The starting design is a nanobody of 117 residues directed at the bacterial pilus assembly protein PilZ. All the structures and binding outcomes described here come from computation, not experiment.

The target: MAEKRNINRYRKRLQLRFGENGPAHMAFTEDISESGLFIRTSRVYPPNTNLEIELLSIEDDELVNMKGVVMWAKAVPSALLRTAKKSGMGVKITNITSGEECYNKLLD

The starting binder: QVQLVESGGGLVQPGGSLRLSCAASRSILGFSYYGWYRQAPGKERESVASHIVGLGTFYADSVKGRFTISRDNAKNTVYLQMNSLKPEDTAVYYCTTIDEDEDEPSWGQGTQVTVSS

A model of the two together, with the target as the first chain:
């Protein structure tokens, strides 16, 4: 019987920029993992959107550049933004173009 | 957490149709997101169809016009109608949802769809 591997998620709030045509929009992560990010933002894109991402590692004072694809999105109407629930996107990392070692250090 | 059970998969000839069901253990009225993903052998999981409350319904380009996501609130069930099936649609199909109280999706165990002559 084969066991499925669980991907560890690390609750880290890291500053980033993201966008379809360059990392133009600022936000923060809610958590990160080996394969993905949860980005808290009111600017959500539908699934299968390709994103460019610049993640700031304050610990190393470096940028991590990556490409990702939106896997799911949650949009919270403005009337409900006063609740504990926030809009955001689950993004799968498709490529880390620079700063991979820096990113890997954050996974602890 | 919500439990999701997919059914309706099976073996079908090219050009055929299947309807997948995803029964939820509680009311789906509180879902902010629900969708279907698939994973073929040796490939990464991909979004096939999704509905984001407040934003709309979205399909992968490869299934647009052939697949339709829908729901029945009274039965707490999400559906995927798959028409004009092709061999490349062969995969395990997973249902996924996000409750309004959750920050990450819940996943079902999957149902196999095989399109082969």
């Amino acid at each position: 019987m084969a066991e499925k591997r669980n991907i560890n998620r690390y609750r880290k709030r890291l500053q980033l920029r993201f966008g379809e045509n360059g990392p133009a929009h600022m936000a923060f992560t809610e958590d990160i993992s080996e394969s993905g990010l949860f980005i808290r933002t009111s600017r959500v894109y539908p699934p299968n959107t390709n994103l460019e991402i610049e993640l700031l590692s304050i610990e190393d004072d470096e940028l991590v550049n990556m490409k990702g694809v939106v896997m799911w999105a949650k949009a919270v109407p403005s009337a409900l933004l006063r609740t504990a629930k926030k809009s955001g996107m689950g993004v799968k990392i498709t490529n880390i173009t620079s700063g991979e070692e820096c990113y890997n250090k954050l996974l602890d | 957490q919500v439990q999701l059970v997919e059914s309706g998969g099976g073996l079908v000839q090219p050009g055929g149709s299947l309807r997948l069901s995803c029964a939820a253990s509680r009311s789906i009225l509180g879902f902010s997101y629900y969708g279907w993903y698939r994973q073929a052998p040796g490939k990464e999981r991909e979004s096939v169809a999704s509905h984001i409350v407040g934003l709309g319904t979205f399909y992968a380009d490869s299934v647009k016009g052939r697949f339709t996501i829908s729901r029945d609130n009274a039965k707490n069930t999400v559906y995927l109608q798959m028409n004009s099936l092709k061999p490349e649609d062969t995969a395990v199909y997973y249902c996924t949802t996000i409750d309004e109280d959750e920050d990450e999706p819940s996943w079902g165990q999957g149902t196999q769809v095989t399109v082969s002559s």

Residues are numbered sequentially along each chain, not by an antibody scheme. The binder sits against a target strand running from Met71 to Lys74. Its Tyr33, Ile98 and Pro105 gather around the target's Trp72, while the backbone of its Glu100 and Glu102, in CDR3, hydrogen bonds to Lys74. From CDR2, Ile52 rests on the target's Ala73 and Phe58 on Pro46. The framework joins in, with Tyr37 hydrogen bonding to the backbone of the target's Met71 and Glu44 pairing with Lys92. Each variant is compared with the parent, the best design up to that point.

The binder's Ser32, in CDR1, lies against the target's Lys74. Is the S32V variant predicted to bind more tightly than the parent? Yes, it is. Valine keeps the contact and may offer a better nonpolar surface to the lysine's hydrocarbon stem. Farther away, the binder's Asp103 gains salt bridges with the target's Arg40 and Lys85, so the benefit could be partly indirect. S32V is carried forward.

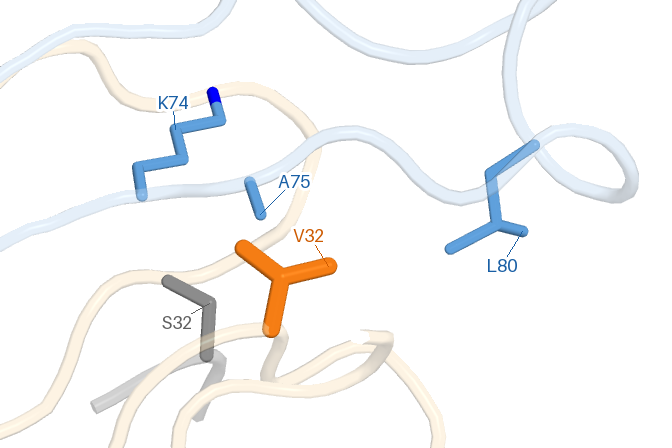
S32V near the target's Lys74, Ala75 and Leu80, with the old side chain in gray, the new one in orange and target residues in blue. In every panel, a dashed line is a polar contact in that particular model; only those that persist from model to model count as bonds in the text.

In CDR2, the binder's Val53 only grazes the target's Ala75. Will the target be bound less tightly after V53S? No, the prediction is about equally tight. Serine grazes Ala75 too, suggesting that valine contributes little here. The binder's Asp103 loses its bridge to Lys85 at no evident cost, and the parent stays.

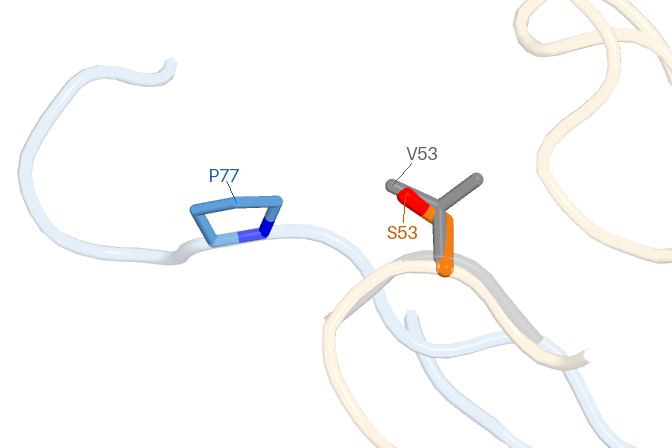
V53S beside the target's Pro77.

Pro105, in the binder's CDR3, rests on the target's Trp72. Does the P105D variant hold on more tightly? Seemingly not; its predicted grip is far looser. The complex cannot be placed with confidence, so there are no new contacts to read. Proline both stiffens a loop and fits well against an aromatic ring, and a charged aspartate probably does neither job.

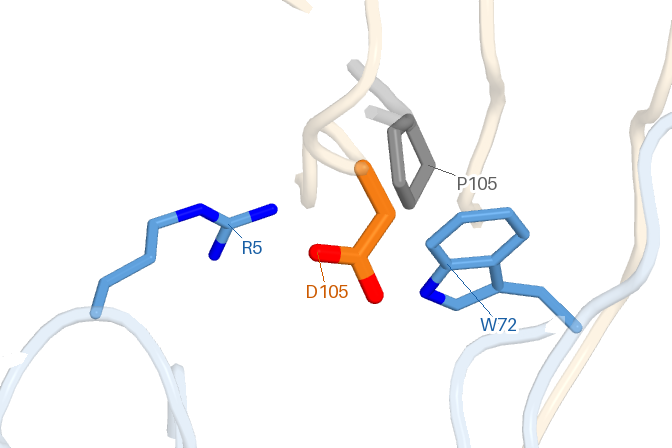
P105D with the target's Arg5 and Trp72.

Return to the binder's Val53 and its faint contact with the target's Ala75. If we are deciding whether to order V53F, should we expect better or worse binding than the parent's? Worse; predicted binding drops. Phenylalanine reaches the target's Pro77, but an added contact need not be a gain. The ring may be too bulky to sit comfortably beside this loop.

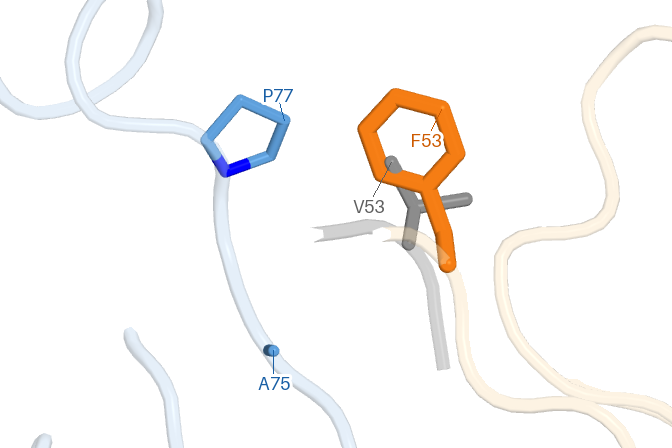
V53F next to the target's Ala75 and Pro77.

Does V53A, which trims that same valine at the edge of the target's Ala75, improve predicted binding? No, it is roughly neutral. Alanine still brushes Ala75, and the bridge from the binder's Asp103 to Lys85 again disappears harmlessly. The position seems to accept small side chains, polar or not, and valine is retained.

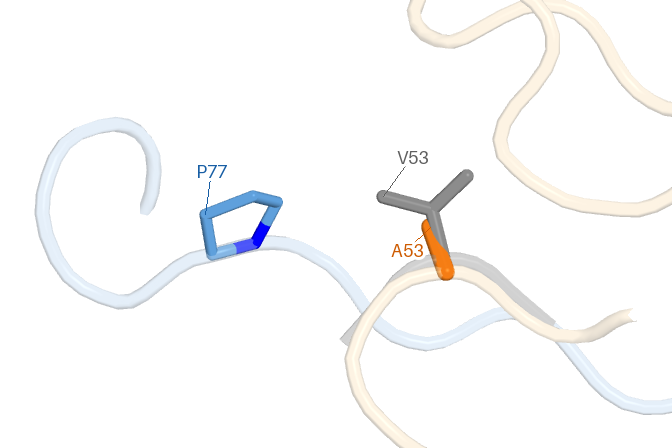
V53A alongside the target's Pro77.

The binder's Ser50, in CDR2, touches the target's Pro47. Tighter or looser binding after S50Q? Looser, in the model. Glutamine keeps that contact and hydrogen bonds to the backbone of the target's Met71. However, the binder's Ser47 loses its backbone hydrogen bond to Asn48, and Asp103 lets go of Lys85. Satisfying the new amide may pull the neighbouring framework out of position.

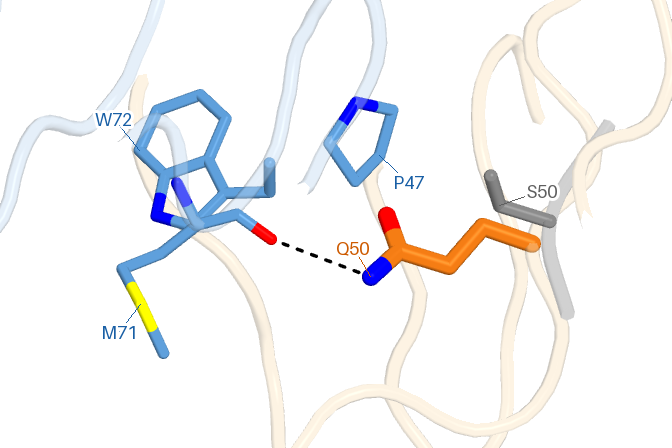
S50Q among the target's Pro47, Met71 and Trp72.

Also in CDR2, the binder's Phe58 leans on the target's Pro46. Is the F58W variant expected to bind more tightly than the parent? No; computed binding is weaker. Tryptophan still meets Pro46, and the only loss is the bridge from the binder's Asp103 to Lys85, which has seemed dispensable. The contacts do not explain the drop, though the larger ring may fit less well.

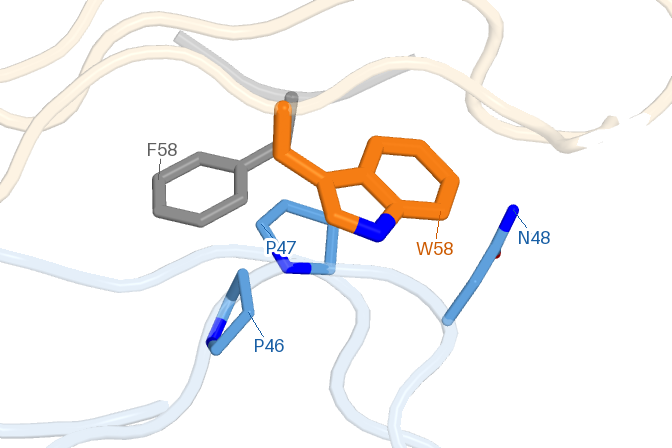
F58W by the target's Pro46, Pro47 and Asn48.

The binder's Glu104, in CDR3, starts out paired with the target's Arg9, but in the current parent it merely skims Arg9 and Trp72. Will the target be bound less tightly after E104K? No, more tightly, the prediction says. Lysine forms a salt bridge with the target's Asp31 and lies along Phe38 and Trp72, while the binder's Asp103 no longer sits close to the like-charged Glu30. A long stem over aromatic rings, with its charged tip meeting an acid, apparently outweighs the repulsion from nearby Arg9. This variant becomes the parent.

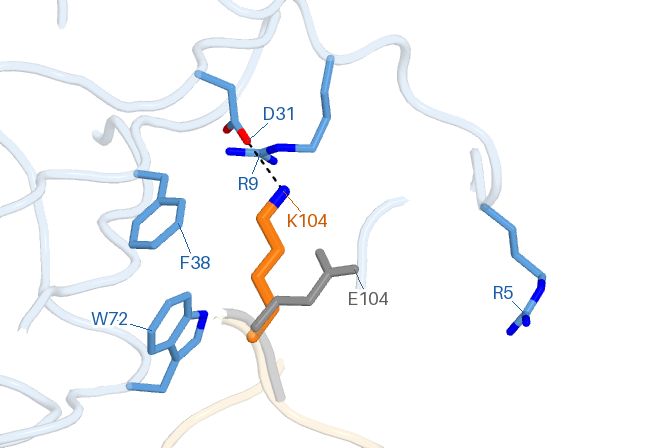
E104K with the target's Arg9, Asp31, Phe38 and Trp72.

Tyr33, in the binder's CDR1, presses on the target's Trp72. Does the Y33N variant hold on more tightly? Seemingly yes, going by the model. Asparagine gives up the ring contact and hydrogen bonds to the backbone of the target's Ala73. A short amide is a good partner for an exposed strand edge, and with other binder residues already covering Trp72, tyrosine may be unnecessary. Y33N joins the parent.

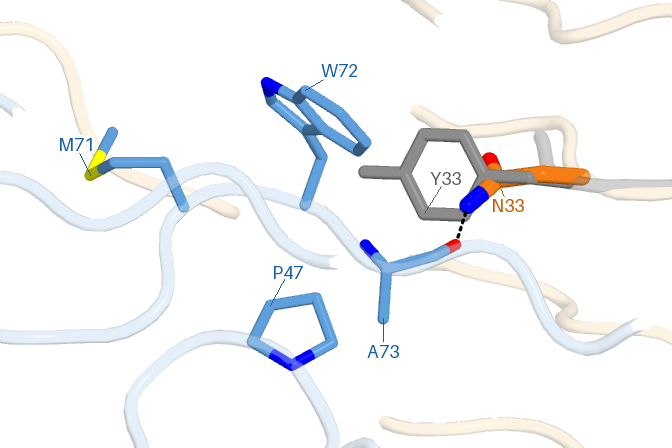
Y33N near the target's Met71, Trp72 and Ala73.

The binder's Leu55, in CDR2, makes only glancing contact with the target's Val44 and Ala75. Should we expect an order of L55N to bring better or worse binding? Worse; the computed binding falls. Asparagine has the same marginal contacts, and elsewhere the binder's Ser47 gains contact with Pro47 and its Glu100 with Lys85. None of this explains the decline, although leucine may simply suit these nonpolar neighbours better.

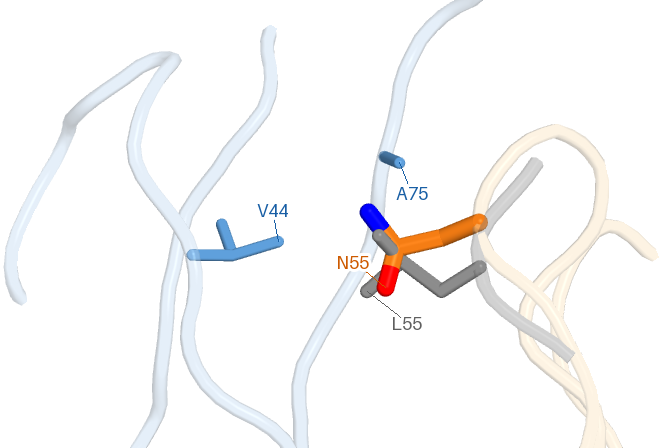
L55N with the target's Val44 and Ala75.

The binder's Val32 touches the target's Lys74, its Asn33 bonds to the backbone of Ala73, and its Asp103 lies on Phe38 while pairing with Arg40. Does V32T+N33R+D103L improve predicted binding? No, it makes it far worse. No reliable arrangement of the complex emerges. Leucine cannot form the salt bridge, and arginine brings bulk and positive charge near the target's Lys74, but the blame cannot be assigned to any single edit.

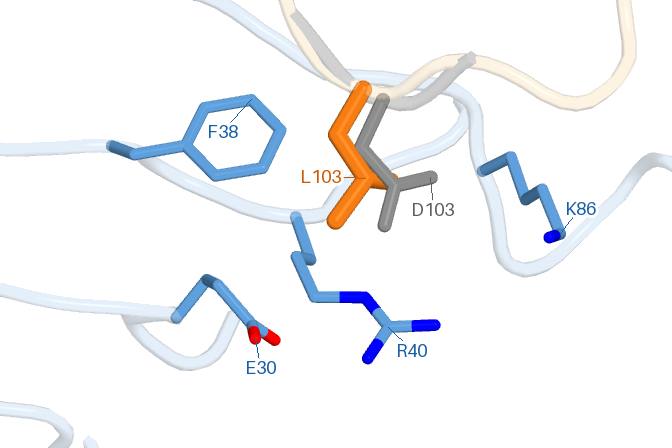
D103L with the target's Glu30, Phe38, Arg40 and Lys86.

In CDR3, the binder's Ile98 contacts the target's Trp72 and Lys74. Tighter or looser binding after I98Q? Neither, really, as modelled. Glutamine keeps only the Lys74 contact, while the binder's Leu55 settles onto Ala75. This position appears not to require a hydrophobic residue, but with nothing gained, isoleucine stays.

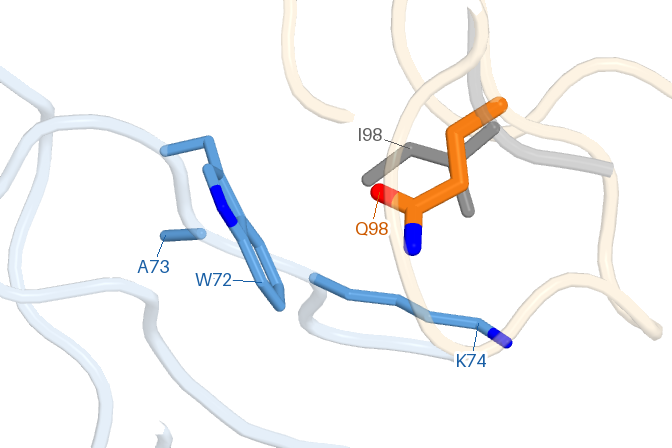
I98Q beside the target's Trp72, Ala73 and Lys74.

The binder's Val32 rests on the target's Lys74, Ser50 now hardly reaches Pro47, and Glu100 bonds through its backbone to Lys74. Is the V32S+S50F+E100D variant predicted to bind more tightly than the parent? Yes, it is. The restored Ser32 touches the target's Pro77, and Phe50 covers Pro47 and Ala73. Asp100 keeps the backbone bond and nestles against Pro77 and Leu80.

The binder's Asn33 also shifts, touching Lys74 and bonding to the backbone of Ala75 instead of Ala73, and its Ser47 meets Pro47. A ring at position 50 plausibly suits a nonpolar patch where glutamine did not, and shorter or slimmer side chains may let the loops draw closer. No edit can be credited alone, and all three are carried forward.

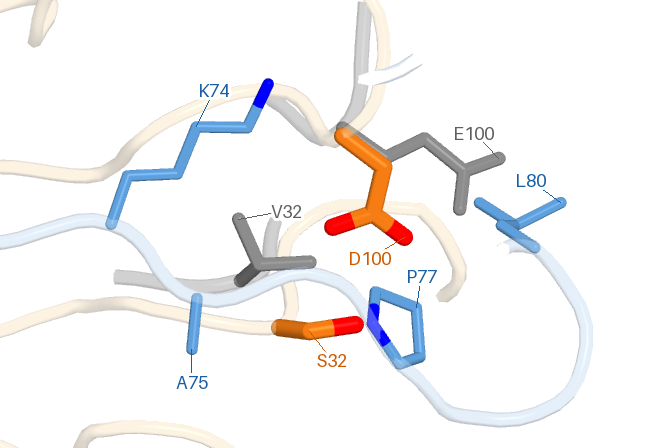
E100D and V32S around the target's Lys74, Ala75, Pro77 and Leu80.

The binder's Phe58 still sits on the target's Pro46. Will the target be bound less tightly after F58L? Yes, less tightly, by prediction. Leucine preserves the contact but has no flat aromatic face. Since tryptophan also fares worse, the proline seems to prefer a ring of phenylalanine's size.

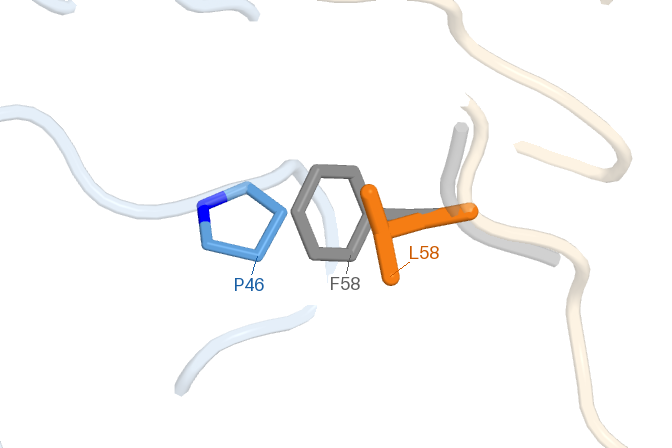
F58L against the target's Pro46.

The binder's Asp100 bonds through its backbone to the target's Lys74 and touches Pro77 and Leu80. Does the D100W variant hold on more tightly? Seemingly not; its modelled grip loosens greatly. Tryptophan keeps all those contacts and even reaches Lys85. Yet the binder's Ser32 leaves Pro77, and Asn33 loses both Lys74 and its bond to Ala75. The large ring probably pushes CDR1 away, and it also removes an acid from a lysine-rich neighbourhood.

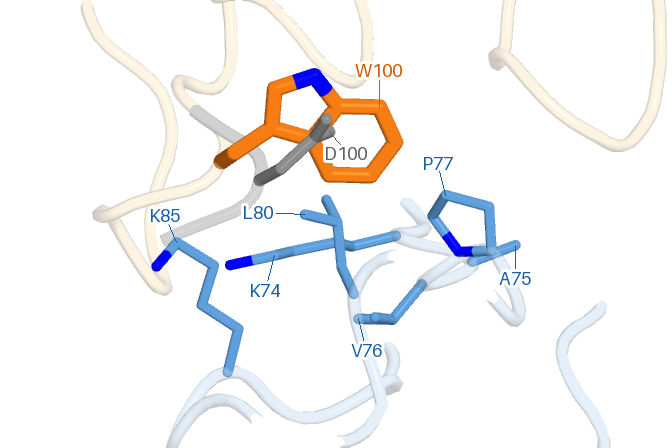
D100W among the target's Lys74, Pro77, Leu80 and Lys85.

Consider again the binder's Pro105, lying on the target's Trp72. Would P105E be a better or worse order than the parent? Much worse; predicted binding drops sharply. Glutamate touches Trp72 and hydrogen bonds to it, but the binder's Lys104 moves away from the target's Asp31 and Arg9, and its Asp101 loses a salt bridge with Lys85. Together with the aspartate result, this suggests that proline holds CDR3 in shape, although only acidic replacements have been tried.

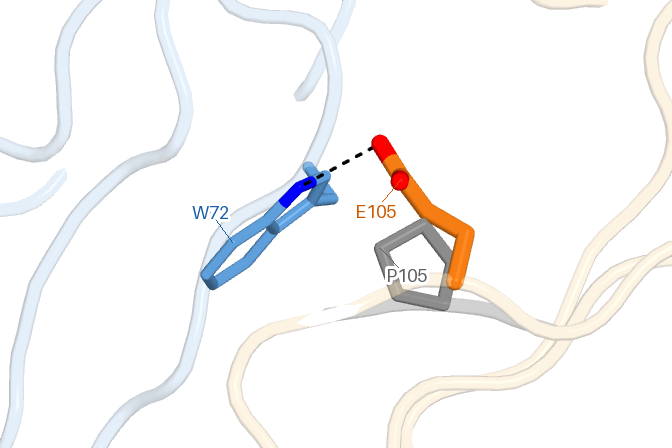
P105E at the target's Trp72, with the old binder superimposed on the new pose.

The backbone of the binder's Glu102 hydrogen bonds to the target's Lys74. Does E102P improve predicted binding? No, it makes it worse. Proline finds no lasting contact with the target. The binder's Asp101 parts from Lys85 and Asp100 from Pro77, although Asp103 now touches Lys74. Proline lacks a backbone NH and restricts the chain's angles, either of which could spoil this stretch of the loop.

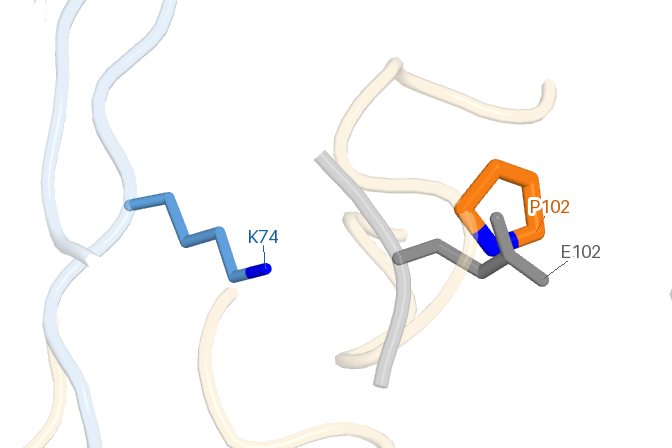
E102P near the target's Lys74.

The best design overall is therefore the parent established by V32S+S50F+E100D. With position 32 back to serine, it differs from the start by Y33N+S50F+E100D+E104K. It is predicted to bind far better than the starting design, and its interface is modelled with confidence.

Its sequence: QVQLVESGGGLVQPGGSLRLSCAASRSILGFSNYGWYRQAPGKERESVAFHIVGLGTFYADSVKGRFTISRDNAKNTVYLQMNSLKPEDTAVYYCTTIDDDEDKPSWGQGTQVTVSS

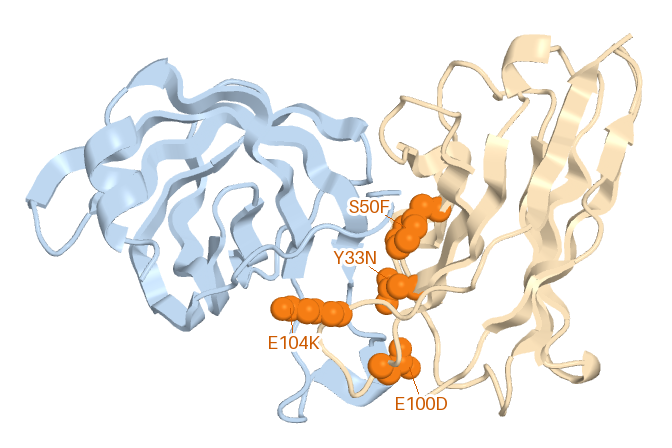
The whole final complex, with the target in pale blue, the binder in pale orange and the side chains that differ from the start as orange spheres.

What does this target want from a binder? The predictions favor close hydrogen bonding along its stretch from Met71 to Ala75, supplied by the binder's Tyr37, a short amide at position 33 and the backbone at positions 100 and 102. They favor proline at binder position 105 against the target's Trp72, and phenylalanine at 58 against Pro46. Phenylalanine at 50, over Pro47 and Ala73, and a compact aspartate at 100 also belong to the best design, though their support comes from a combined variant.

Charge is best matched locally. The predictions favor lysine at binder position 104, crossing the target's Phe38 and Trp72 to reach Asp31, while the binder's acids at 44, 101 and 103 pair with Lys92, Lys85 and Arg40. Position 53 tolerates small residues, and position 98 accepts glutamine. The predictions argue against large rings at 53 and 100, acids at 105, proline at 102, glutamine at 50, asparagine at 55, and tryptophan or leucine at 58. Above all, they disfavor winning a new contact at the price of those its neighbours already make.